The site considered here on 7,8-dihydroneopterin aldolase from Alkalilimnicola ehrlichii poses a problem of mixed chemistry. Glutamates sit beside a tryptophan and a valine, with a lysine, an arginine and a pair of prolines elsewhere on the patch. A binder has to cover greasy surfaces without stranding the charges among them. The binder here is an antibody Fv, and its structures and binding effects are all computed estimates that only experiments could confirm.

Target sequence: MSVGEFMDTVSIEGLRLATVIGVFEWEREVQQTLGLDLVLQVDIAAAASSDRLEDTVDYGALAADLAGFYQESRYQLVEALAEATAKRVLSRYPVVSTVTVRLAKPVKVPPAGNFDAVVTIARGRAAS

Starting antibody: VH: EVQLVESGGGLIQPGGSLRLSCAASGFTFSKYSMSWVRQAPGKGLEWVSVITDDGDINYADSVKGRFTISRDNSKNTLYLQMSSLRAEDTAVYYCARLADTFMAYWGQGTMVTVSS VL: DIQMTQSPFTLSASVGDRVTITCRASQSVGLNVNWYQQKPGKAPKLLIYAAHFLYSGVPSRFSGSESGTDFTLTISSLQPEDFATYYCQQDYSDKDTFGQGTKVEIK

Backbone model:
């Protein structure tokens, strides 16, 4: 709980989005599934009072928008895609003051097995 | 266009040796892992061996110690040196280019028959 | 070694039928299962990778799904060109294994 009165968040967790990602030549030819979590800092007070969707984040519409964006994306670096994700959220959702993006890429590294390479970034409107 | 062309198959007696080649074109050969897969007449697919882009190698237990996979990146060619051949090695041998670890492109195969 | 058990080993169906082929892994393999089609006298062709991704150029009537260690290839409306033998394959371990194959015959 923040000392400031506008630390409310809306979170989207466990999105699985297909995209082209990675630097290896084979990665340019196939889609891979990334895990995406978002934490959106929004002032919930207006939506809580009005009971109107336009006063908050339509997380169904956001998820669908990001699925389409990822489907068309061909980034090499997870960092670059995470940055592009943050910029897209801030540009399309004026009510969001800060977005935290956690983007997980499954990798296979024998003999270590399967694990995620994870990038987490946070972006606000004044910093950019 | 990705192309893989196997050659070197034929009739050989048990105990003999044979070297298969797979000529690759249409992609940067050195950046892809490659596999050999075989199929005995009327039977299913059996993985034989893999060589990764960084040179790691593995074999099916049925061929380990008798078969050697190698690659020559300057010639865009994958090899399978087979020795101590047995009747059960009779099969069509395919080379395959891997994406990650799955076989996105296959050659047409070359037939190896081990018979007296 | 990880064993992949396909069923059925043969299947007869009519054009337009929904066809389902299953493959069971002997242990957890995550989503590391691929599906191949092979027509007589031809090399195998990749259909599905990572359990559910449709490979480029593969018709949308093909799909893949999974539940635990059970993997399914579905053809939503069988076409004359779909009669072939289908193989699942795990690529989780450093030793690949294929299922024994399922021959789809058109009545």
């Amino acid at each position: 709980m923040s000392v400031g009165e506008f630390m409310d968040t809306v979170s989207i967790e466990g999105l699985r989005l297909a995209t082209v990602i990675g630097v290896f030549e084979w990665e340019r030819e196939v889609q891979q599934t990334l895990g995406l979590d978002l934490v959106l800092q929004v002032d919930i007070a207006a939506a809580a009072s009005s009971d109107r969707l336009e006063d908050t984040v339509d997380y169904g519409a956001l998820a669908a928008d990001l699925a389409g964006f990822y489907q068309e994306s061909r980034y090499q670096l997870v960092e670059a895609l995470a940055e592009a994700t943050a910029k897209r959220v801030l540009s399309r959702y004026p009510v969001v003051s800060t977005v935290t993006v956690r983007l997980a890429k499954p990798v296979k590294v024998p003999p270590a097995g399967n694990f995620d390479a994870v990038v987490t970034i946070a972006r606000g409107r004044a910093a950019s | 266009e990705v192309q893989l062309v196997e050659s070197g198959g034929g009739l050989i007696q048990p105990g003999g040796s044979l070297r298969l080649s797979c000529a690759a074109s249409g992609f940067t050969f050195s950046k892809y892992s490659m596999s050999w897969v075989r199929q005995a007449p009327g039977k299913g697919l059996e993985w034989v061996s893999v060589i990764t882009d960084d040179g790691d190698i593995n074999y099916a237990d049925s061929v380990k110690g008798r078969f050697t996979i190698s690659r020559d990146n300057s010639k865009n060619t994958l090899y399978l040196q087979m020795s101590s051949l047995r009747a059960e090695d009779t099969a069509v041998y395919y080379c395959a280019r891997l994406a990650d670890t799955f076989m996105a492109y296959w050659g047409q195969g070359t037939m190896v028959t081990v018979s007296s | 070694d990880i064993q992949m058990t396909q069923s059925p080993f043969t299947l007869s169906a009519s054009v337009g039928d929904r066809v389902t082929i299953t493959c069971r892994a002997s242990q957890s393999v995550g989503l590391n299962v691929n599906w191949y089609q092979q027509k007589p006298g031809k090399a195998p062709k990749l259909l599905i990778y990572a359990a559910h991704f449709l490979y480029s150029g593969v018709p949308s009537r093909f799909s893949g799904s999974e539940s635990g260690t059970d993997f399914t290839l579905t053809i939503s409306s069988l076409q004359p060109e779909d009669f072939a033998t289908y193989y699942c394959q795990q690529d989780y371990s450093d030793k690949d294994t294929f299922g024994q194959g399922t021959k789809v015959e058109i009545k």

Residues are numbered sequentially along each chain, with no antibody numbering scheme applied.

## Variant 1: heavy-chain Tyr105 and light-chain His52

The first mutations are heavy-chain Tyr105 to Val, in CDR-H3, and light-chain His52 to Leu, in CDR-L2. The tyrosine only grazes the target's Glu29, and the histidine is just as marginal against Thr33.

The pair comes out behind the starting design in the prediction, and the antibody cannot be placed reliably. Such faint contacts hardly explain the loss, and either mutation could be responsible.

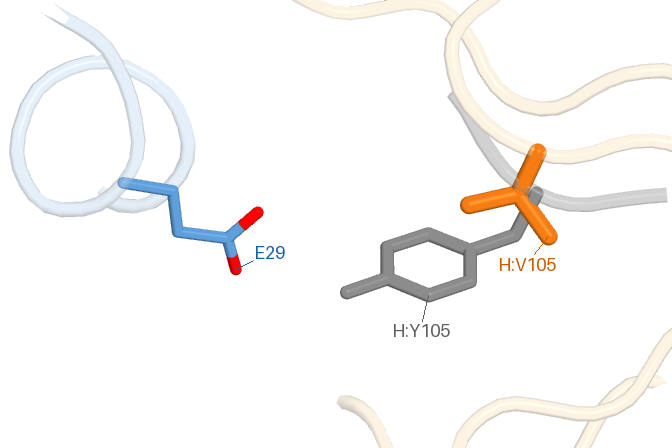
Heavy-chain Tyr105 to Val beside the target's Glu29, with the old side chain in gray, the new one in orange and target residues in blue. These views use one predicted model apiece and draw its polar contacts as dashes; only those that persist from model to model count as bonds in the text.

## Variant 2: light-chain Tyr49

Light-chain Tyr49 to Phe removes a single hydroxyl from the framework. The tyrosine lies against the target's Val30 and hydrogen-bonds to the backbone of Gln31.

Binding is predicted to be far worse, with no dependable pose. Phenylalanine keeps the ring, so the missing hydroxyl is the natural suspect. A bond to the target's backbone may fix the antibody's position in a way that nonpolar contact cannot.

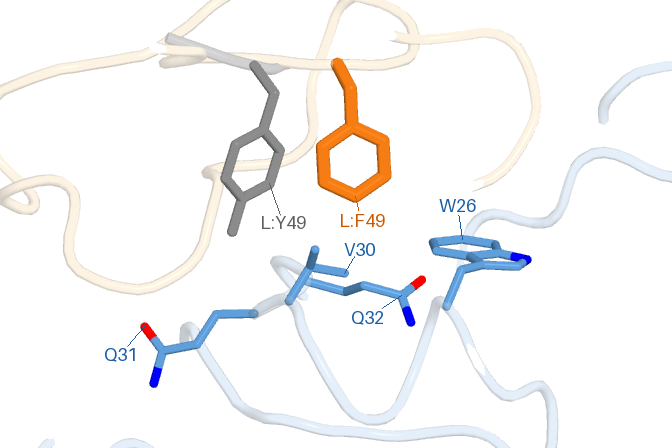
Light-chain Tyr49 to Phe, with the target's Trp26, Val30, Gln31 and Gln32.

## Variant 3: heavy-chain Asp56

In CDR-H2, heavy-chain Asp56 to Tyr replaces a residue that has no lasting contact with the target.

The modelled interaction gets much stronger, and this variant becomes the running best. The tyrosine rests against the target's Pro110 and Pro111. Proline rings pair well with aromatic faces, which probably explains the gain. Elsewhere, heavy-chain Tyr32 picks up a hydrogen bond to the target's Glu25, while light-chain Phe53 loses touch with Thr33.

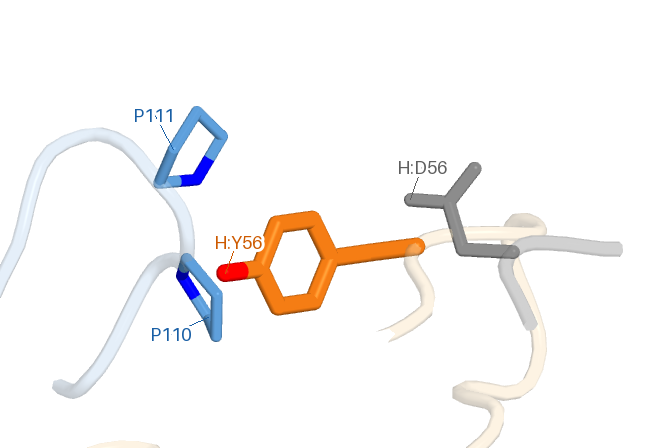
Heavy-chain Asp56 to Tyr next to the target's Pro110 and Pro111.

## Variant 4: light-chain Phe53 and Tyr55

CDR-L2 takes two mutations, light-chain Phe53 to Leu and Tyr55 to Phe. The old phenylalanine spreads over the target's Ala18, Gln31 and Gln32, whereas the tyrosine makes no consistent contact.

Together they are expected to enhance affinity, and both are carried forward. Leu53 touches only the target's Gln31, and Phe55 just reaches Val30. On the heavy chain, Tyr32 now leans on the target's Glu29 and Ala99 on Val30. The antibody may be seating more snugly there, though neither mutation can be credited alone.

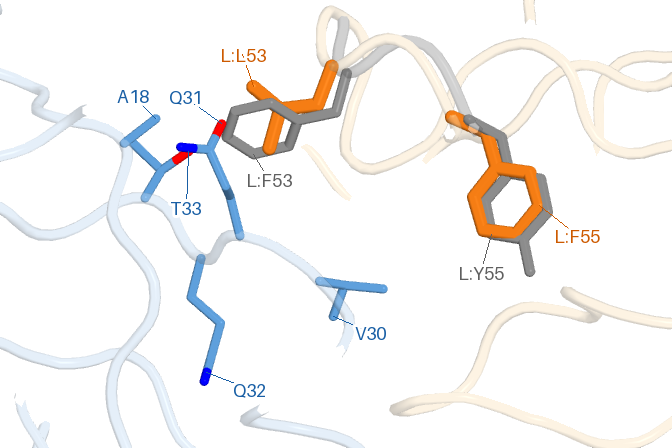
Light-chain Phe53 to Leu and Tyr55 to Phe, with the target's Ala18, Val30, Gln31, Gln32 and Thr33.

## Variant 5: heavy-chain Asp100

Heavy-chain Asp100 to Met puts a flexible, nonpolar side chain where a CDR-H3 carboxylate sits against the target's Trp26.

This is predicted to weaken binding relative to the running best. Methionine still meets the tryptophan, but heavy-chain Tyr56 slips off the target's Pro111. The local contacts offer no clear reason. Perhaps the acid helps shape its loop or complements the target's nearby Lys108.

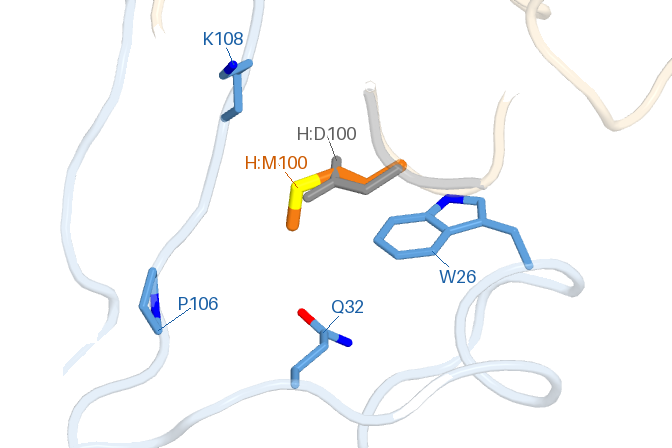
Heavy-chain Asp100 to Met, with the target's Trp26, Gln32, Pro106 and Lys108.

## Variant 6: heavy-chain Tyr32 and Arg97

Here the mutations are heavy-chain Tyr32 to His and Arg97 to Trp. The CDR-H1 tyrosine covers the target's Glu25, Trp26 and Glu29, hydrogen-bonding to the last. The CDR-H3 arginine forms a salt bridge with that same Glu29.

In the prediction, this variant falls far behind. His32 contacts the target's Trp26 and hydrogen-bonds to Glu25, and Trp97 also settles against Trp26. Nearby, heavy-chain Thr28 gains a backbone hydrogen bond to Glu25, while heavy-chain Lys31 and Ala99 lose packing. Neither new residue engages the target's Glu29, and abandoning that carboxylate is the likeliest cost.

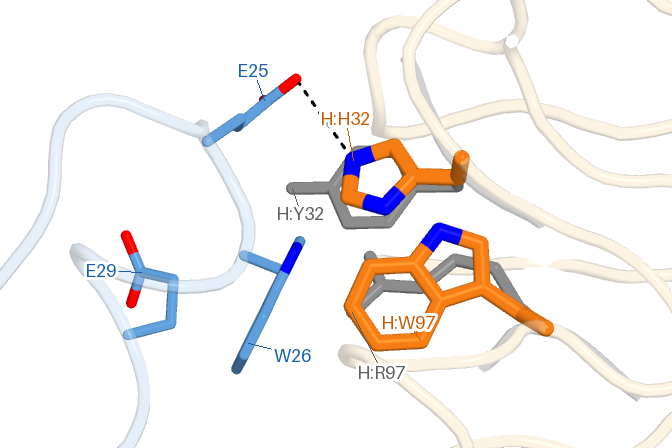
Heavy-chain Tyr32 to His and Arg97 to Trp, facing the target's Glu25, Trp26 and Glu29.

## Variant 7: heavy-chain Arg97 and Thr101

Heavy-chain Arg97 to Pro and Thr101 to Val both fall in CDR-H3. The arginine pairs with the target's Glu29, and the threonine lies along Lys108 and hydrogen-bonds to it.

The mutations are expected to reduce affinity sharply, and the complex has no trustworthy arrangement. Valine mimics threonine's shape but lacks its hydroxyl, while proline removes a charge and constrains the backbone. Any of these effects could contribute.

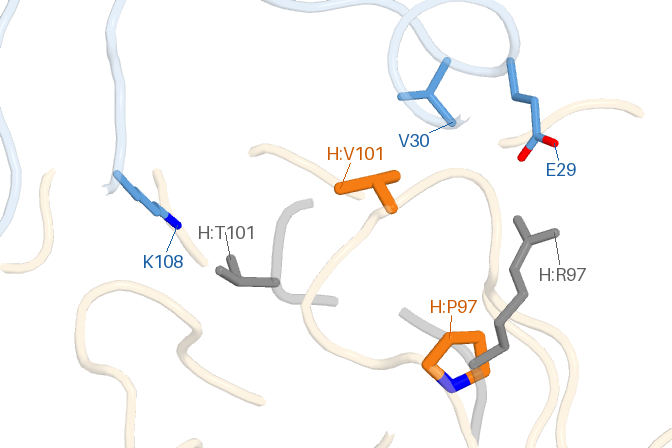
Heavy-chain Thr101 to Val and Arg97 to Pro, laid onto the earlier design's pose, with the target's Glu29, Val30 and Lys108.

## Variant 8: heavy-chain Tyr56 and Phe102

Two aromatics are exchanged, heavy-chain Tyr56 to Arg and Phe102 to Leu. The first covers the target's Pro110 and Pro111, and the second presses on Val30 from CDR-H3.

The modelled interaction gets weaker. Arg56 keeps only the target's Pro110, and Leu102 scarcely reaches Val30. Heavy-chain Thr101 also stops packing against Lys108, although light-chain Tyr92 finds the target's Asn114. Thinner coverage of the nonpolar patches is a plausible cause, but the two mutations cannot be separated.

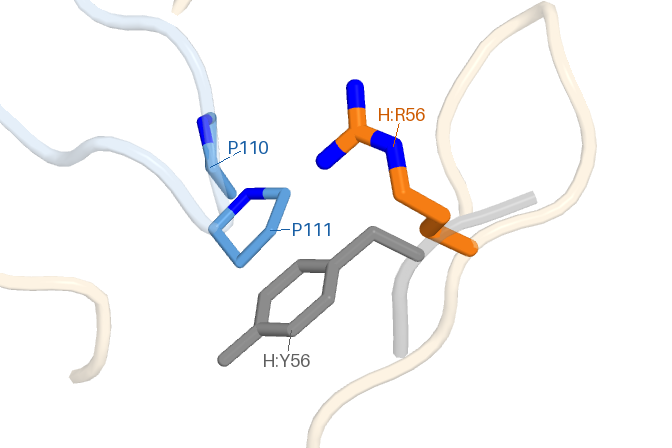
Heavy-chain Tyr56 to Arg near the target's Pro110 and Pro111.

## Variant 9: heavy-chain Thr101 and light-chain Tyr49

This variant combines heavy-chain Thr101 to Ala with light-chain Tyr49 to Ile. The threonine hydrogen-bonds to the target's Lys108, while the tyrosine contacts Val30 and bonds to the Gln31 backbone.

It is predicted to bind far worse, and its placement is too uncertain to read contacts from. Both hydroxyls are gone. Since the light-chain Phe49 mutation was very costly by itself, this result says little about Thr101.

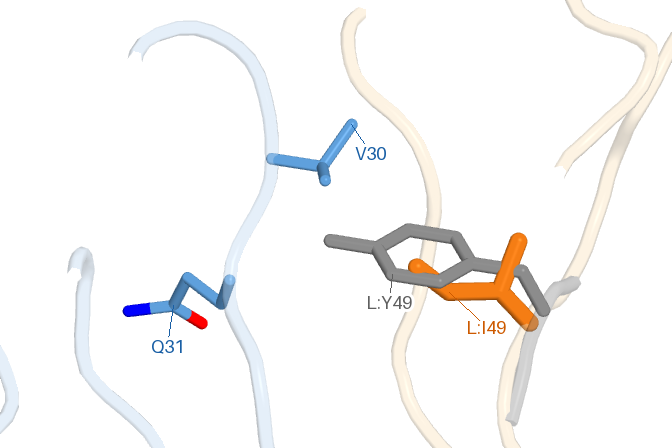
Light-chain Tyr49 to Ile, laid onto the earlier design's pose, with the target's Val30 and Gln31.

## Variant 10: heavy-chain Tyr56 and light-chain Asn32

Heavy-chain Tyr56 to Asp restores the starting residue opposite the target's prolines. With it comes light-chain Asn32 to Gln, which lengthens a CDR-L1 side chain that hydrogen-bonds to the target's Lys108.

A large drop in affinity is expected. Asp56 only brushes the target's Pro110, and Gln32 skims Lys108 and Asn114. The lysine also loses its hydrogen bond from heavy-chain Thr101 and its salt bridge with light-chain Asp91, despite gaining a backbone bond from light-chain Tyr92. Uncovering the prolines probably accounts for much of the drop, and the disturbed lysine site may add to it.

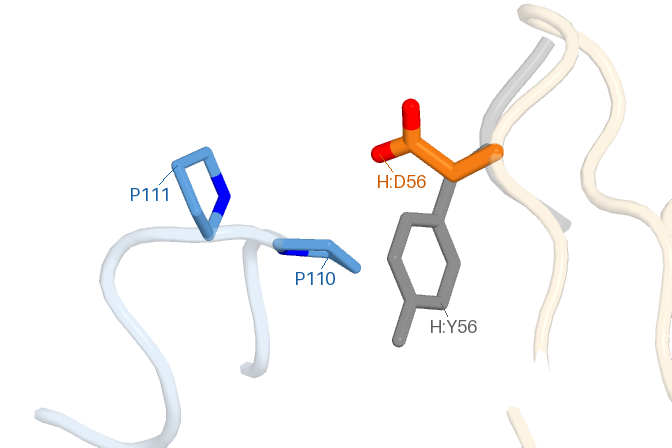
Heavy-chain Tyr56 to Asp opposite the target's Pro110 and Pro111.

## Variant 11: heavy-chain Tyr32 and Asp100

Next come heavy-chain Tyr32 to Arg and Asp100 to Glu. Both old residues touch the target's Trp26, and the tyrosine also engages Glu25 and Glu29.

Predicted binding is about the same, so the running best stays. Arg32 lies against the target's Glu25 and Trp26 and forms salt bridges with Glu25 and Glu29. Glu100 keeps Trp26 and extends to Lys108. Exposed charges are already well solvated by water, which may be why the new ion pairs bring no net gain. The mutations could also offset each other.

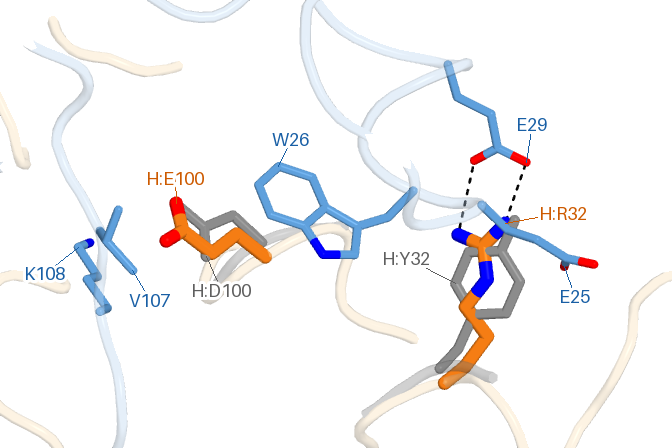
Heavy-chain Tyr32 to Arg and Asp100 to Glu, with the target's Glu25, Trp26, Glu29, Val107 and Lys108.

## Variant 12: heavy-chain Tyr56 and Thr101

Heavy-chain Tyr56 to Phe trims the residue covering the target's Pro110 and Pro111. Heavy-chain Thr101 to Lys replaces a hydrogen-bond partner of the target's Lys108.

This combination comes out behind in the prediction. Phe56 holds only Pro110, and Lys101 touches the target's lysine without bonding to it. That lysine trades light-chain Asn32 and Asp91 for light-chain Ser93 and Asp94. Repulsion between like charges could drive the rearrangement, though the lost Pro111 contact may matter too.

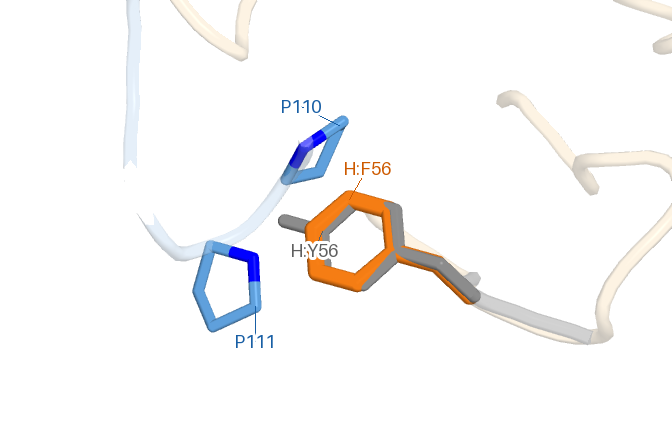
Heavy-chain Tyr56 to Phe alongside the target's Pro110 and Pro111.

## Variant 13: heavy-chain Ala99 and light-chain Asn32

One side chain grows and another shrinks with heavy-chain Ala99 to Tyr and light-chain Asn32 to Ala. The CDR-H3 alanine nestles against the target's Trp26 and Val30, and the asparagine bonds to Lys108.

The result is predicted to bind worse. Tyr99 keeps the alanine's contacts and adds a hydrogen bond to the target's Glu29, but heavy-chain Tyr32 stops packing on Glu29 and light-chain Tyr49 comes off Val30. Light-chain Ala32 makes no stable contact. The large ring may simply displace its neighbors, while the lysine loses a partner.

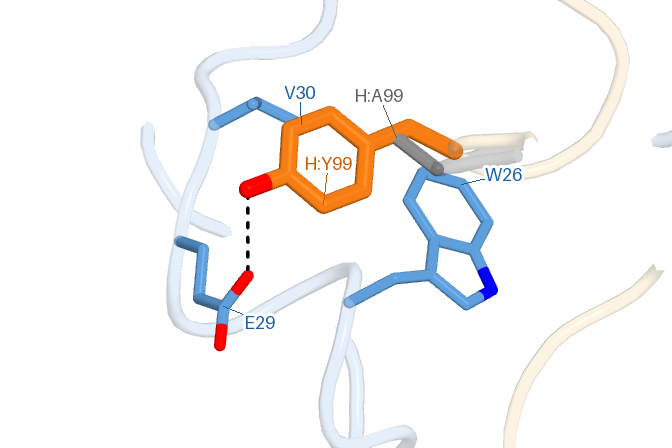
Heavy-chain Ala99 to Tyr among the target's Trp26, Glu29 and Val30.

## Variant 14: heavy-chain Tyr32

Heavy-chain Tyr32 to Phe removes the hydroxyl from a residue that hydrogen-bonds to the target's Glu29 and lies across Glu25 and Trp26.

The modelled interaction is essentially unchanged, and the tyrosine is kept. Phenylalanine covers the same target residues without the hydrogen bond. This hydroxyl appears dispensable, unlike that of light-chain Tyr49, perhaps because heavy-chain Arg97 is still there to partner the glutamate.

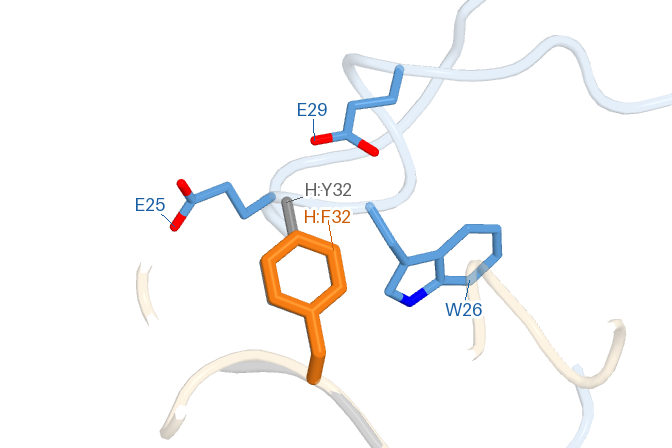
Heavy-chain Tyr32 to Phe, with the target's Glu25, Trp26 and Glu29.

## Variant 15: heavy-chain Asp53

Heavy-chain Asp53 to Met changes a CDR-H2 residue that has no persistent contact with the target.

The mutation is predicted to strengthen binding and joins the running best. Methionine reaches the target's Phe24. Its long, sulfur-containing side chain suits an aromatic ring, so the gain likely comes from newly buried nonpolar surface.

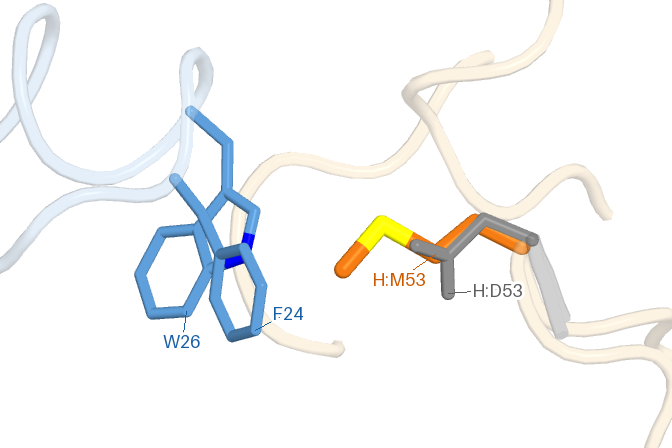
Heavy-chain Asp53 to Met near the target's Phe24 and Trp26.

## The resulting design

The best design overall carries heavy-chain Asp53 to Met and Asp56 to Tyr, plus light-chain Phe53 to Leu and Tyr55 to Phe. It is predicted to bind far better than the starting antibody, with a confidently modelled interface.

Final antibody: VH: EVQLVESGGGLIQPGGSLRLSCAASGFTFSKYSMSWVRQAPGKGLEWVSVITMDGYINYADSVKGRFTISRDNSKNTLYLQMSSLRAEDTAVYYCARLADTFMAYWGQGTMVTVSS VL: DIQMTQSPFTLSASVGDRVTITCRASQSVGLNVNWYQQKPGKAPKLLIYAAHLLFSGVPSRFSGSESGTDFTLTISSLQPEDFATYYCQQDYSDKDTFGQGTKVEIK

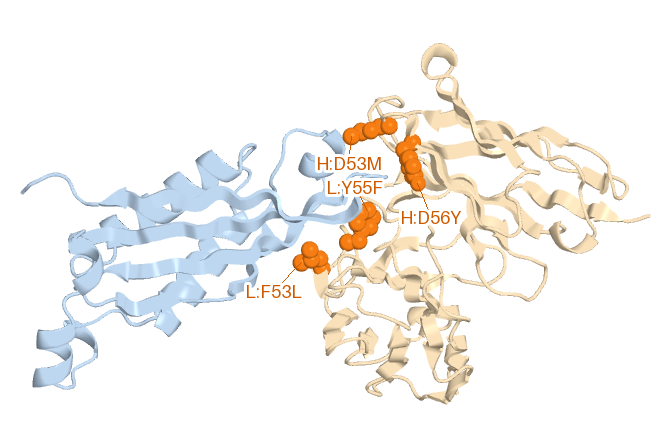
The whole final complex, with the target in pale blue, the antibody in pale orange and the side chains that differ from the start as orange spheres.

## What this target wants

The predictions favor nonpolar cover from CDR-H2, with heavy-chain Tyr56 on the target's Pro110 and Pro111 and heavy-chain Met53 on Phe24. Around the target's Val30 and Gln31, they favor light-chain Tyr49 with its hydroxyl intact, along with the light-chain Leu53 and Phe55 pair. Heavy-chain Ala99 and Phe102 also seem worth keeping there, although they were only changed in combinations.

The target's charges appear to want well-placed polar partners. Heavy-chain Arg97 serves Glu29, while heavy-chain Thr101 and light-chain Asn32 and Asp91 surround Lys108. Beside the target's Trp26, heavy-chain position 32 accepts Tyr or Phe, and Arg when paired with Glu100. At heavy-chain position 100, the predictions prefer an acid to methionine.

They argue against leaving aspartates opposite the target's nonpolar loop residues, stripping partners from its Glu29, Lys108 or Gln31 backbone, and adding bulk or positive charge that displaces existing contacts.